Q: How does a nanobody grip a surface where a helix, mixing small nonpolar groups with hydroxyls and an acid, lies beside a strand?

A: That is the problem on the resolvase/invertase-type recombinase catalytic domain of Escherichia coli protein uvp1. Covering nonpolar groups is generally favorable, but polar groups stripped of water need new partners. Every structure and outcome here is computed, and none is measured.

Q: The target is: MIIGYARKSTHLQDVTHQVDELTKAGCEQIYHEQISRGGSKRAKNGAPELENCLKALREGDTLVVWALDRLGGSLSQVITLLDDLKKRGITFIAIKDRIDTSAPVIGEIYTHLMAIFSNFERNRNIERTRSGLAAARARG

The starting nanobody, numbered sequentially rather than by an antibody scheme, is: QLQLVESGGGLVQAGGSMRLSCAASRNSDFLWVGWHRQAPGKQRELVAKIYDGDTDYADSVKGRFTISRDNTKNTVYLQMNSLKVEDTAVYYCAALESNGKQLYWGQGTQVTVSS

The predicted pose of the binder on its target:
């Protein structure tokens, strides 16, 4: 079964495009987070429809999202999730990011994906550490 | 179980008009409802949609096609004007309910535009 997941970002146009692309990708079911029209509220407990989607997935299914950032959370949480899907025999596709874990060289793609995300998180952590260290020195 | 039934297709002369209907078997609040078409040997394409009350169209049909919804009849319409031979296709409606996960498809209705 091909199952899609859509999550509204702070960019309003993004949600309609997600459903369009998930439909074009052949999704038979689409899980979507309910978002208030104000756009200011966040679900305190994360993404309940993502959790429902992950529970519904079975070996041989395909999970399709528009982009990796629709999964939410930190980069390490996304990497952990993708590894779990691989172990469960579930194919993952992120359309915008051109990720498809069904590709013949899946190990190479997965390794490149992890390297890209690790570099992104390392750069963000360096920036946050430098900012926090500067603030600590100012107090100190 | 939601069913979508298309009607209104048929043969029409180029430059003519036609209105397609997609009737839903129950009163549903749709997050997304749209019309796709598939010409022989071509991939299925989205031509018009309604999402959260807003409409949008493929570039190839803008200004000629209008999607609308009558909630009292649980029906979605596609008004097709200034029809061209290249509009010839099977037209499918599809819908996703606001509190549902299942993407429903109709059986399709043939539209044939003759020159």
């Amino acid at each position: 079964m091909i199952i899609g997941y859509a999550r509204k970002s702070t960019h309003l146009q993004d949600v309609t495009h997600q459903v369009d692309e998930l439909t074009k990708a052949g999704c038979e079911q689409i899980y979507h987070e309910q978002i208030s029209r104000g756009g200011s509220k966040r679900a305190k407990n994360g993404a309940p429809e993502l959790e429902n989607c992950l529970k519904a997935l079975r070996e041989g299914d395909t999970l399709v999202v528009w982009a990796l950032d629709r999964l939410g959370g930190s980069l390490s949480q996304v990497i952990t999730l993708l590894d779990d899907l691989k172990k469960r025999g579930i194919t993952f596709i992120a359309i915008k990011d051109r990720i498809d874990t069904s590709a013949p060289v899946i190990g190479e793609i997965y390794t490149h994906l992890m390297a890209i995300f690790s570099n992104f998180e390392r750069n963000r952590n360096i920036e946050r550490t430098r900012s926090g260290l500067a603030a600590a020195r100012a107090r100190g | 179980q939601l069913q979508l039934v298309e009607s209104g297709g048929g043969l029409v002369q180029a430059g003519g008009s036609m209105r397609l209907s997609c009737a839903a078997s129950r009163n549903s609040d749709f997050l997304w409802v749209g019309w796709h078409r598939q010409a022989p040997g071509k991939q299925r394409e989205l031509v018009a949609k309604i999402y959260d009350g807003d409409t949008d169209y493929a570039d190839s049909v803008k200004g000629r096609f209008t999607i609308s919804r009558d909630n009292t009849k649980n029906t979605v319409y596609l008004q097709m004007n200034s029809l061209k031979v290249e509009d010839t296709a099977v037209y499918y409606c599809a819908a996703l309910e606001s509190n549902g996960k299942q993407l429903y498809w109709g059986q399709g209705t043939q539209v044939t535009v003759s020159s």

How do they meet?

A: On the target helix, Asp20 hydrogen-bonds to binder Trp32 in CDR1 and forms a salt bridge with binder Lys49 in CDR2. CDR3 follows the strand, making backbone hydrogen bonds to target Glu28, Ile30 and His32.

Q: What does L31P in CDR1 do together with K101Y in CDR3?

A: Predicted affinity decreases sharply. Originally, binder Leu31 rests against target His32, while binder Lys101 engages target Ile30, Tyr31 and Glu49. The variant has no reliable placement, so contacts cannot apportion the loss. The start remains the incumbent, the best design so far.

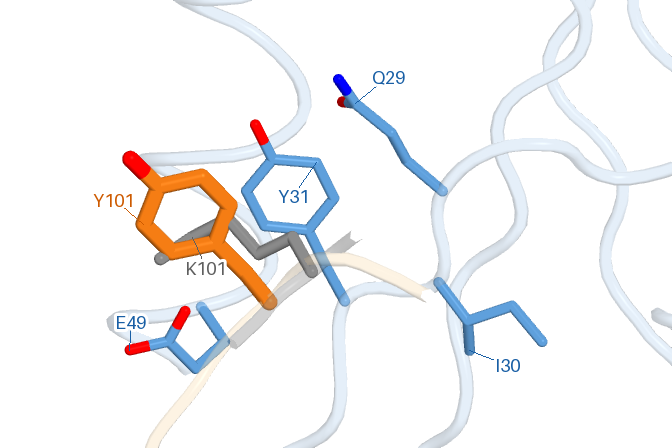
K101Y near target Ile30, Tyr31 and Glu49, with the old side chain gray, the new orange and target residues blue. Throughout, dashed lines are the polar contacts of just the one model drawn; the text follows the consensus of the predictions, so the two can differ.

Q: And K101P alone?

A: Computed binding goes up, making this the incumbent. Proline gives up the salt bridge to target Glu49 but keeps the Tyr31 packing and the backbone bond to Ile30. Binder Leu96 and Glu97 gain contacts with target His32. Proline can still accept a hydrogen bond through its carbonyl, and its ring may hold the loop in a suitable shape.

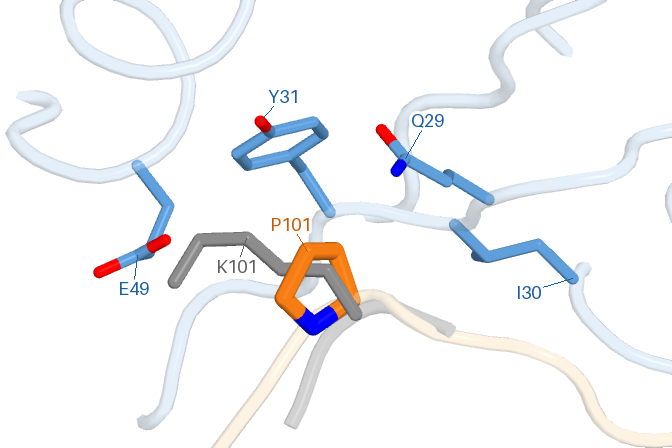
K101P beside target Ile30, Tyr31 and Glu49.

Q: What about K49H with P101F?

A: This is a poorer predicted binder. His49 hydrogen-bonds to target Asp20 without lysine's salt bridge, as expected of a shorter, mostly neutral side chain. Phe101 keeps proline's contacts and adds target Gln29, but binder Leu96 leaves target Val19 and His32. Either substitution could be responsible.

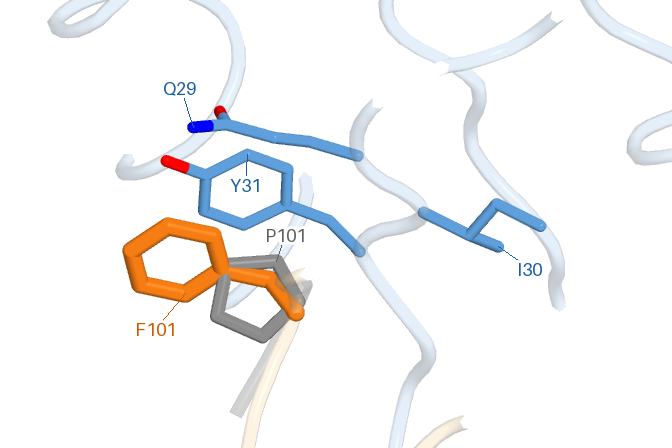
P101F with target Gln29, Ile30 and Tyr31.

Q: How do Y51F in CDR2 and N99Y in CDR3 fare?

A: They bring a slight predicted gain, and both are carried forward. Without its hydroxyl, the ring at 51 lies against target Thr16 and Ile35 instead of Val15 and Thr16. Position 99 has no persistent contact before or after. A less polar ring may suit this patch, though neither substitution is isolated.

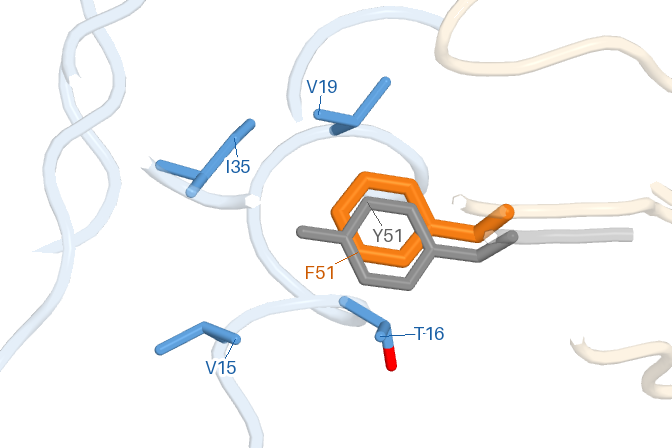
Y51F among target Val15, Thr16, Val19 and Ile35.

Q: What happens with P101H?

A: Predicted affinity decreases. Histidine preserves the local contacts and adds target Gln29, yet binder Trp32 and His36 lose target Thr23, and binder Leu96 loses Val19. New contacts from binder Asp29 do not compensate. Proline may therefore influence how the whole nanobody sits.

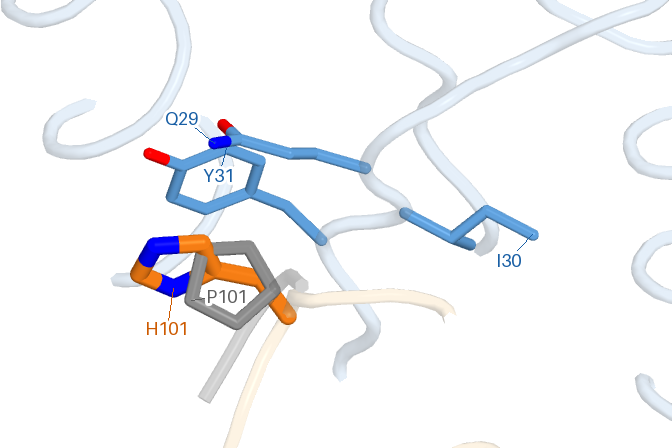
P101H beside target Gln29, Ile30 and Tyr31.

Q: And L103T, further along CDR3?

A: Computed binding goes down. Leucine leans on target Thr23. Threonine keeps the backbone pairing with target Glu28 and adds hydrogen bonds to the Cys27 and Glu28 backbone, but abandons Thr23. Those bonds may merely replace bonds to water, without repaying the lost nonpolar packing.

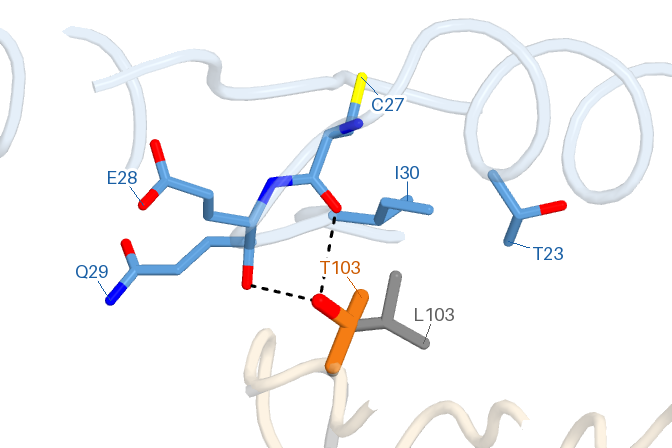
L103T near target Thr23, Cys27 and Glu28.

Q: What does L31P do by itself?

A: It causes a large predicted loss. In the incumbent, Leu31 nestles against target His32 and Ile35, whereas proline only grazes His32 and Gln34. Binder Gly100 also loses its bond to target His32. Proline probably lacks the reach and may distort CDR1.

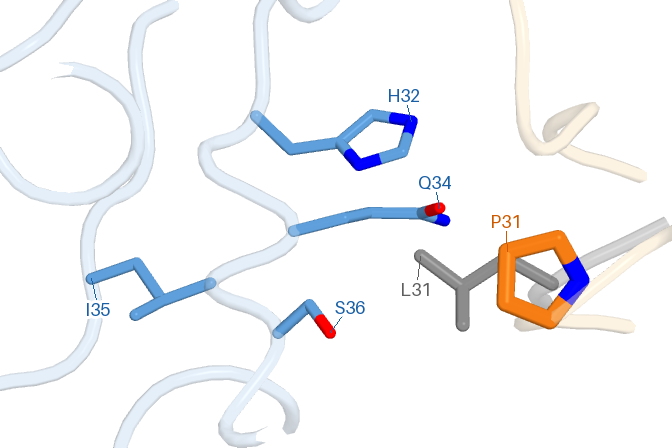
L31P facing target His32, Gln34 and Ile35.

Q: How about S98Y with G100R in CDR3?

A: Predicted affinity is about level, so the incumbent stays. Ser98 hardly meets the target, while Tyr98 lies against target Ser36 and Arg37 and bonds to His32 through its backbone. Arg100, however, loses glycine's backbone bond to that histidine. The changes may cancel.

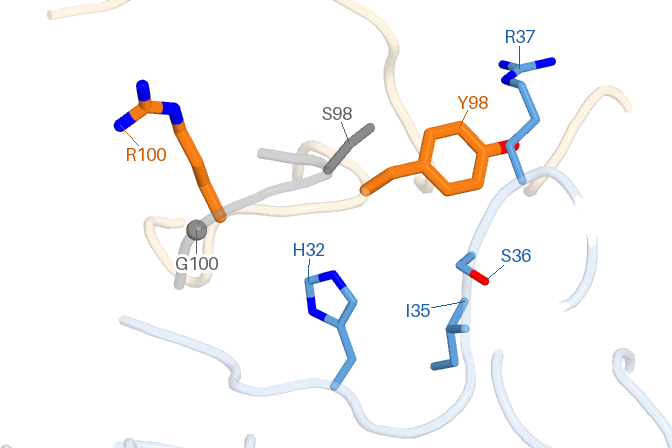
S98Y and G100R near target His32, Ser36 and Arg37.

Q: And P101I with L103Y?

A: This variant is far less likely to bind, by the model. Both original residues pair with the target backbone, at Ile30 and Glu28 respectively. No dependable complex emerges, so contacts cannot show which replacement matters.

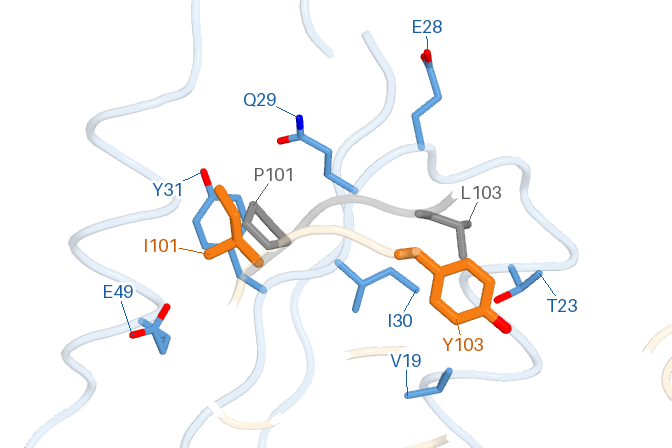
P101I and L103Y with target Thr23, Glu28, Ile30 and Tyr31.

Q: What comes of K49H with P101W?

A: Computed binding drops steeply. Lys49 normally holds target Thr16 and Asp20, and Pro101 sits on the strand, but this variant's placement is uncertain. Removing both a charge and a loop constraint might loosen both sides of the interface.

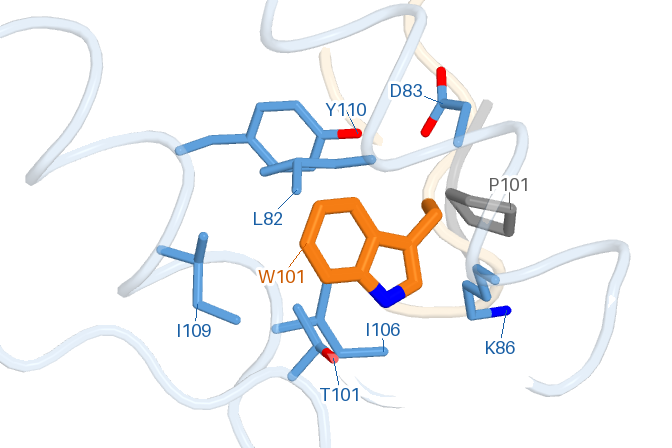
P101W, with the old binder laid onto the new pose, near target Leu82, Asp83, Lys86 and Tyr110.

Q: What about S98Q?

A: Predicted binding is essentially unchanged, and serine stays. Serine skims target His32, and the longer glutamine merely brushes His32 and Gln34. New contacts from binder His36 and Trp105 bring no evident benefit.

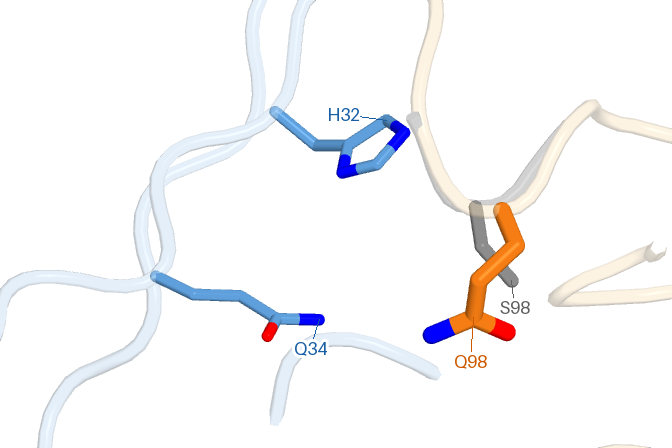
S98Q beside target His32 and Gln34.

Q: How does W32R in CDR1 fare with Q102N in CDR3?

A: Predicted affinity increases, and this becomes the incumbent. Binder Arg32 keeps tryptophan's packing against target Val19, loses Thr23, and turns the Asp20 hydrogen bond into a salt bridge. Asn102 still bonds to target Gln29, but neither it nor binder Leu103 now bonds to the Glu28 backbone. Extra positive charge beside Asp20 plausibly outweighs these losses, though the credit belongs to the pair.

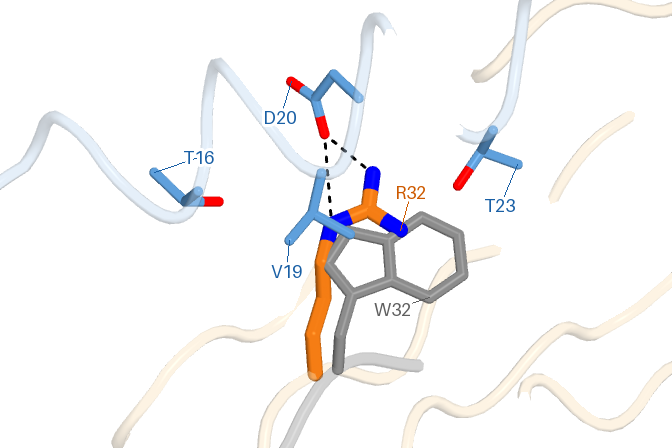
W32R against target Thr16, Val19, Asp20 and Thr23.

Q: And E97S with S98H in CDR3?

A: The result is a much poorer predicted binder. Beforehand, the Glu97 backbone bonds to target His32, which Ser98 scarcely reaches. Afterwards there is no trustworthy pose to explain the loss. Earlier tolerance at 98 casts suspicion on E97S, without proving it.

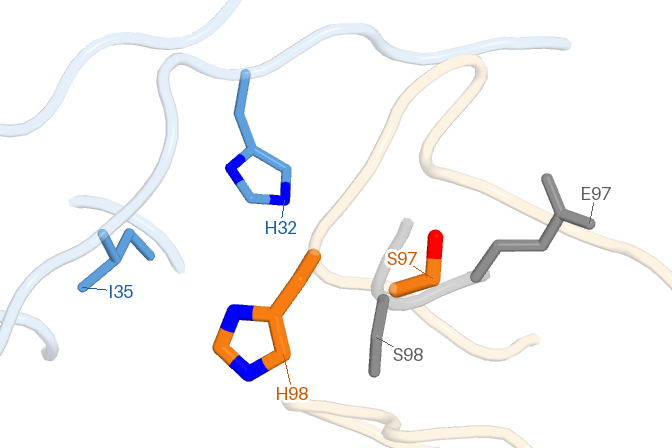
E97S and S98H near target His32 and Ile35.

Q: What does restoring lysine, P101K, do?

A: It gives a predicted loss. Lysine matches proline's contacts with target Gln29, Ile30 and Tyr31, without recovering the Glu49 salt bridge. Contacts do not explain the difference, which fits the idea that proline's rigidity matters.

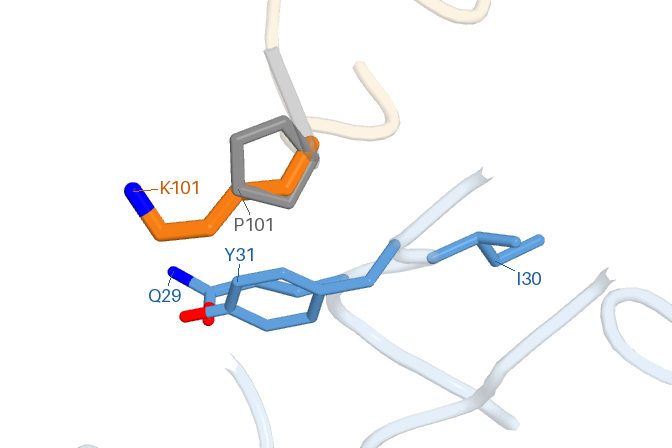
P101K beside target Gln29, Ile30 and Tyr31.

Q: And L96Y with P101S?

A: Predicted affinity decreases greatly. Binder Leu96, in CDR3, spans helix and strand by touching target Val19, Ile30 and His32, while Pro101 lies along the strand. The variant cannot be placed reliably. Tyrosine may crowd that space, serine may slacken the loop, or both.

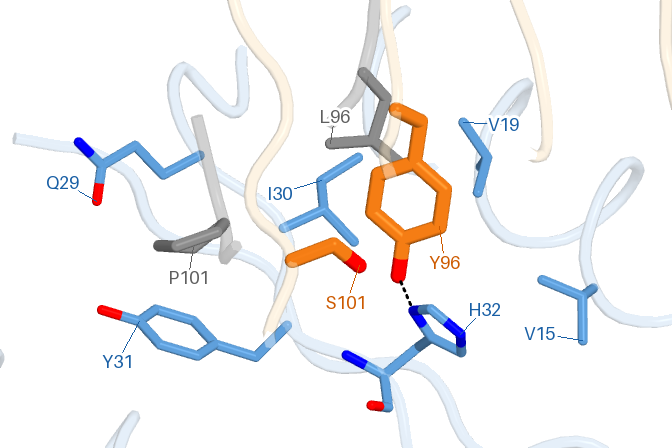
L96Y and P101S among target Val19, Ile30, Tyr31 and His32.

Q: Which design is best overall?

A: The incumbent carrying W32R, Y51F, N99Y, K101P and Q102N is a far better predicted binder than the start, with a confidently modelled interface. Its sequence is: QLQLVESGGGLVQAGGSMRLSCAASRNSDFLRVGWHRQAPGKQRELVAKIFDGDTDYADSVKGRFTISRDNTKNTVYLQMNSLKVEDTAVYYCAALESYGPNLYWGQGTQVTVSS

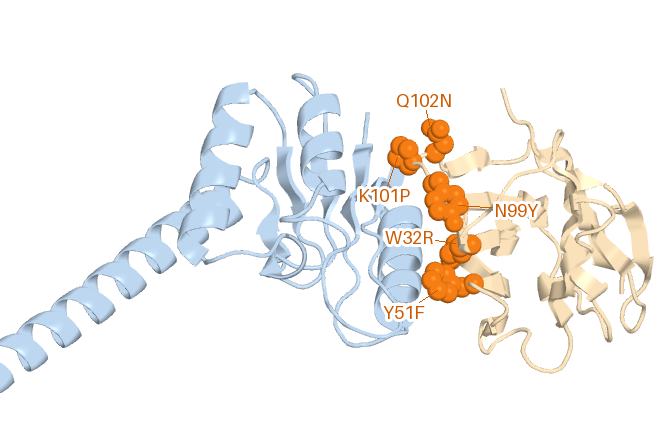
The final complex, with the target pale blue, the binder pale orange and side chains that differ from the start as orange spheres.

Q: What does this target want from a binder?

A: On the helix, the predictions favor long, positive side chains around target Asp20, supplied by binder Arg32 and Lys49, and an aromatic ring at binder 51 over target Val15 and Thr16. Binder Asp52 pairs with target Arg37, and framework Trp105 covers target Thr23.

Along the strand, they favor leucines at binder 31 and 96 against target His32, backbone bonds to it from binder Glu97 and Gly100, proline at 101 against target Ile30 and Tyr31, and an amide at 102 for target Gln29. Binder position 98 appears more permissive.

They disfavor proline at binder 31, threonine at 103 and replacing Pro101. His49, Tyr96, Ser97 and Tyr103 are also suspect in the binder, though each appears only alongside another substitution. Extra contacts alone do not ensure a predicted gain.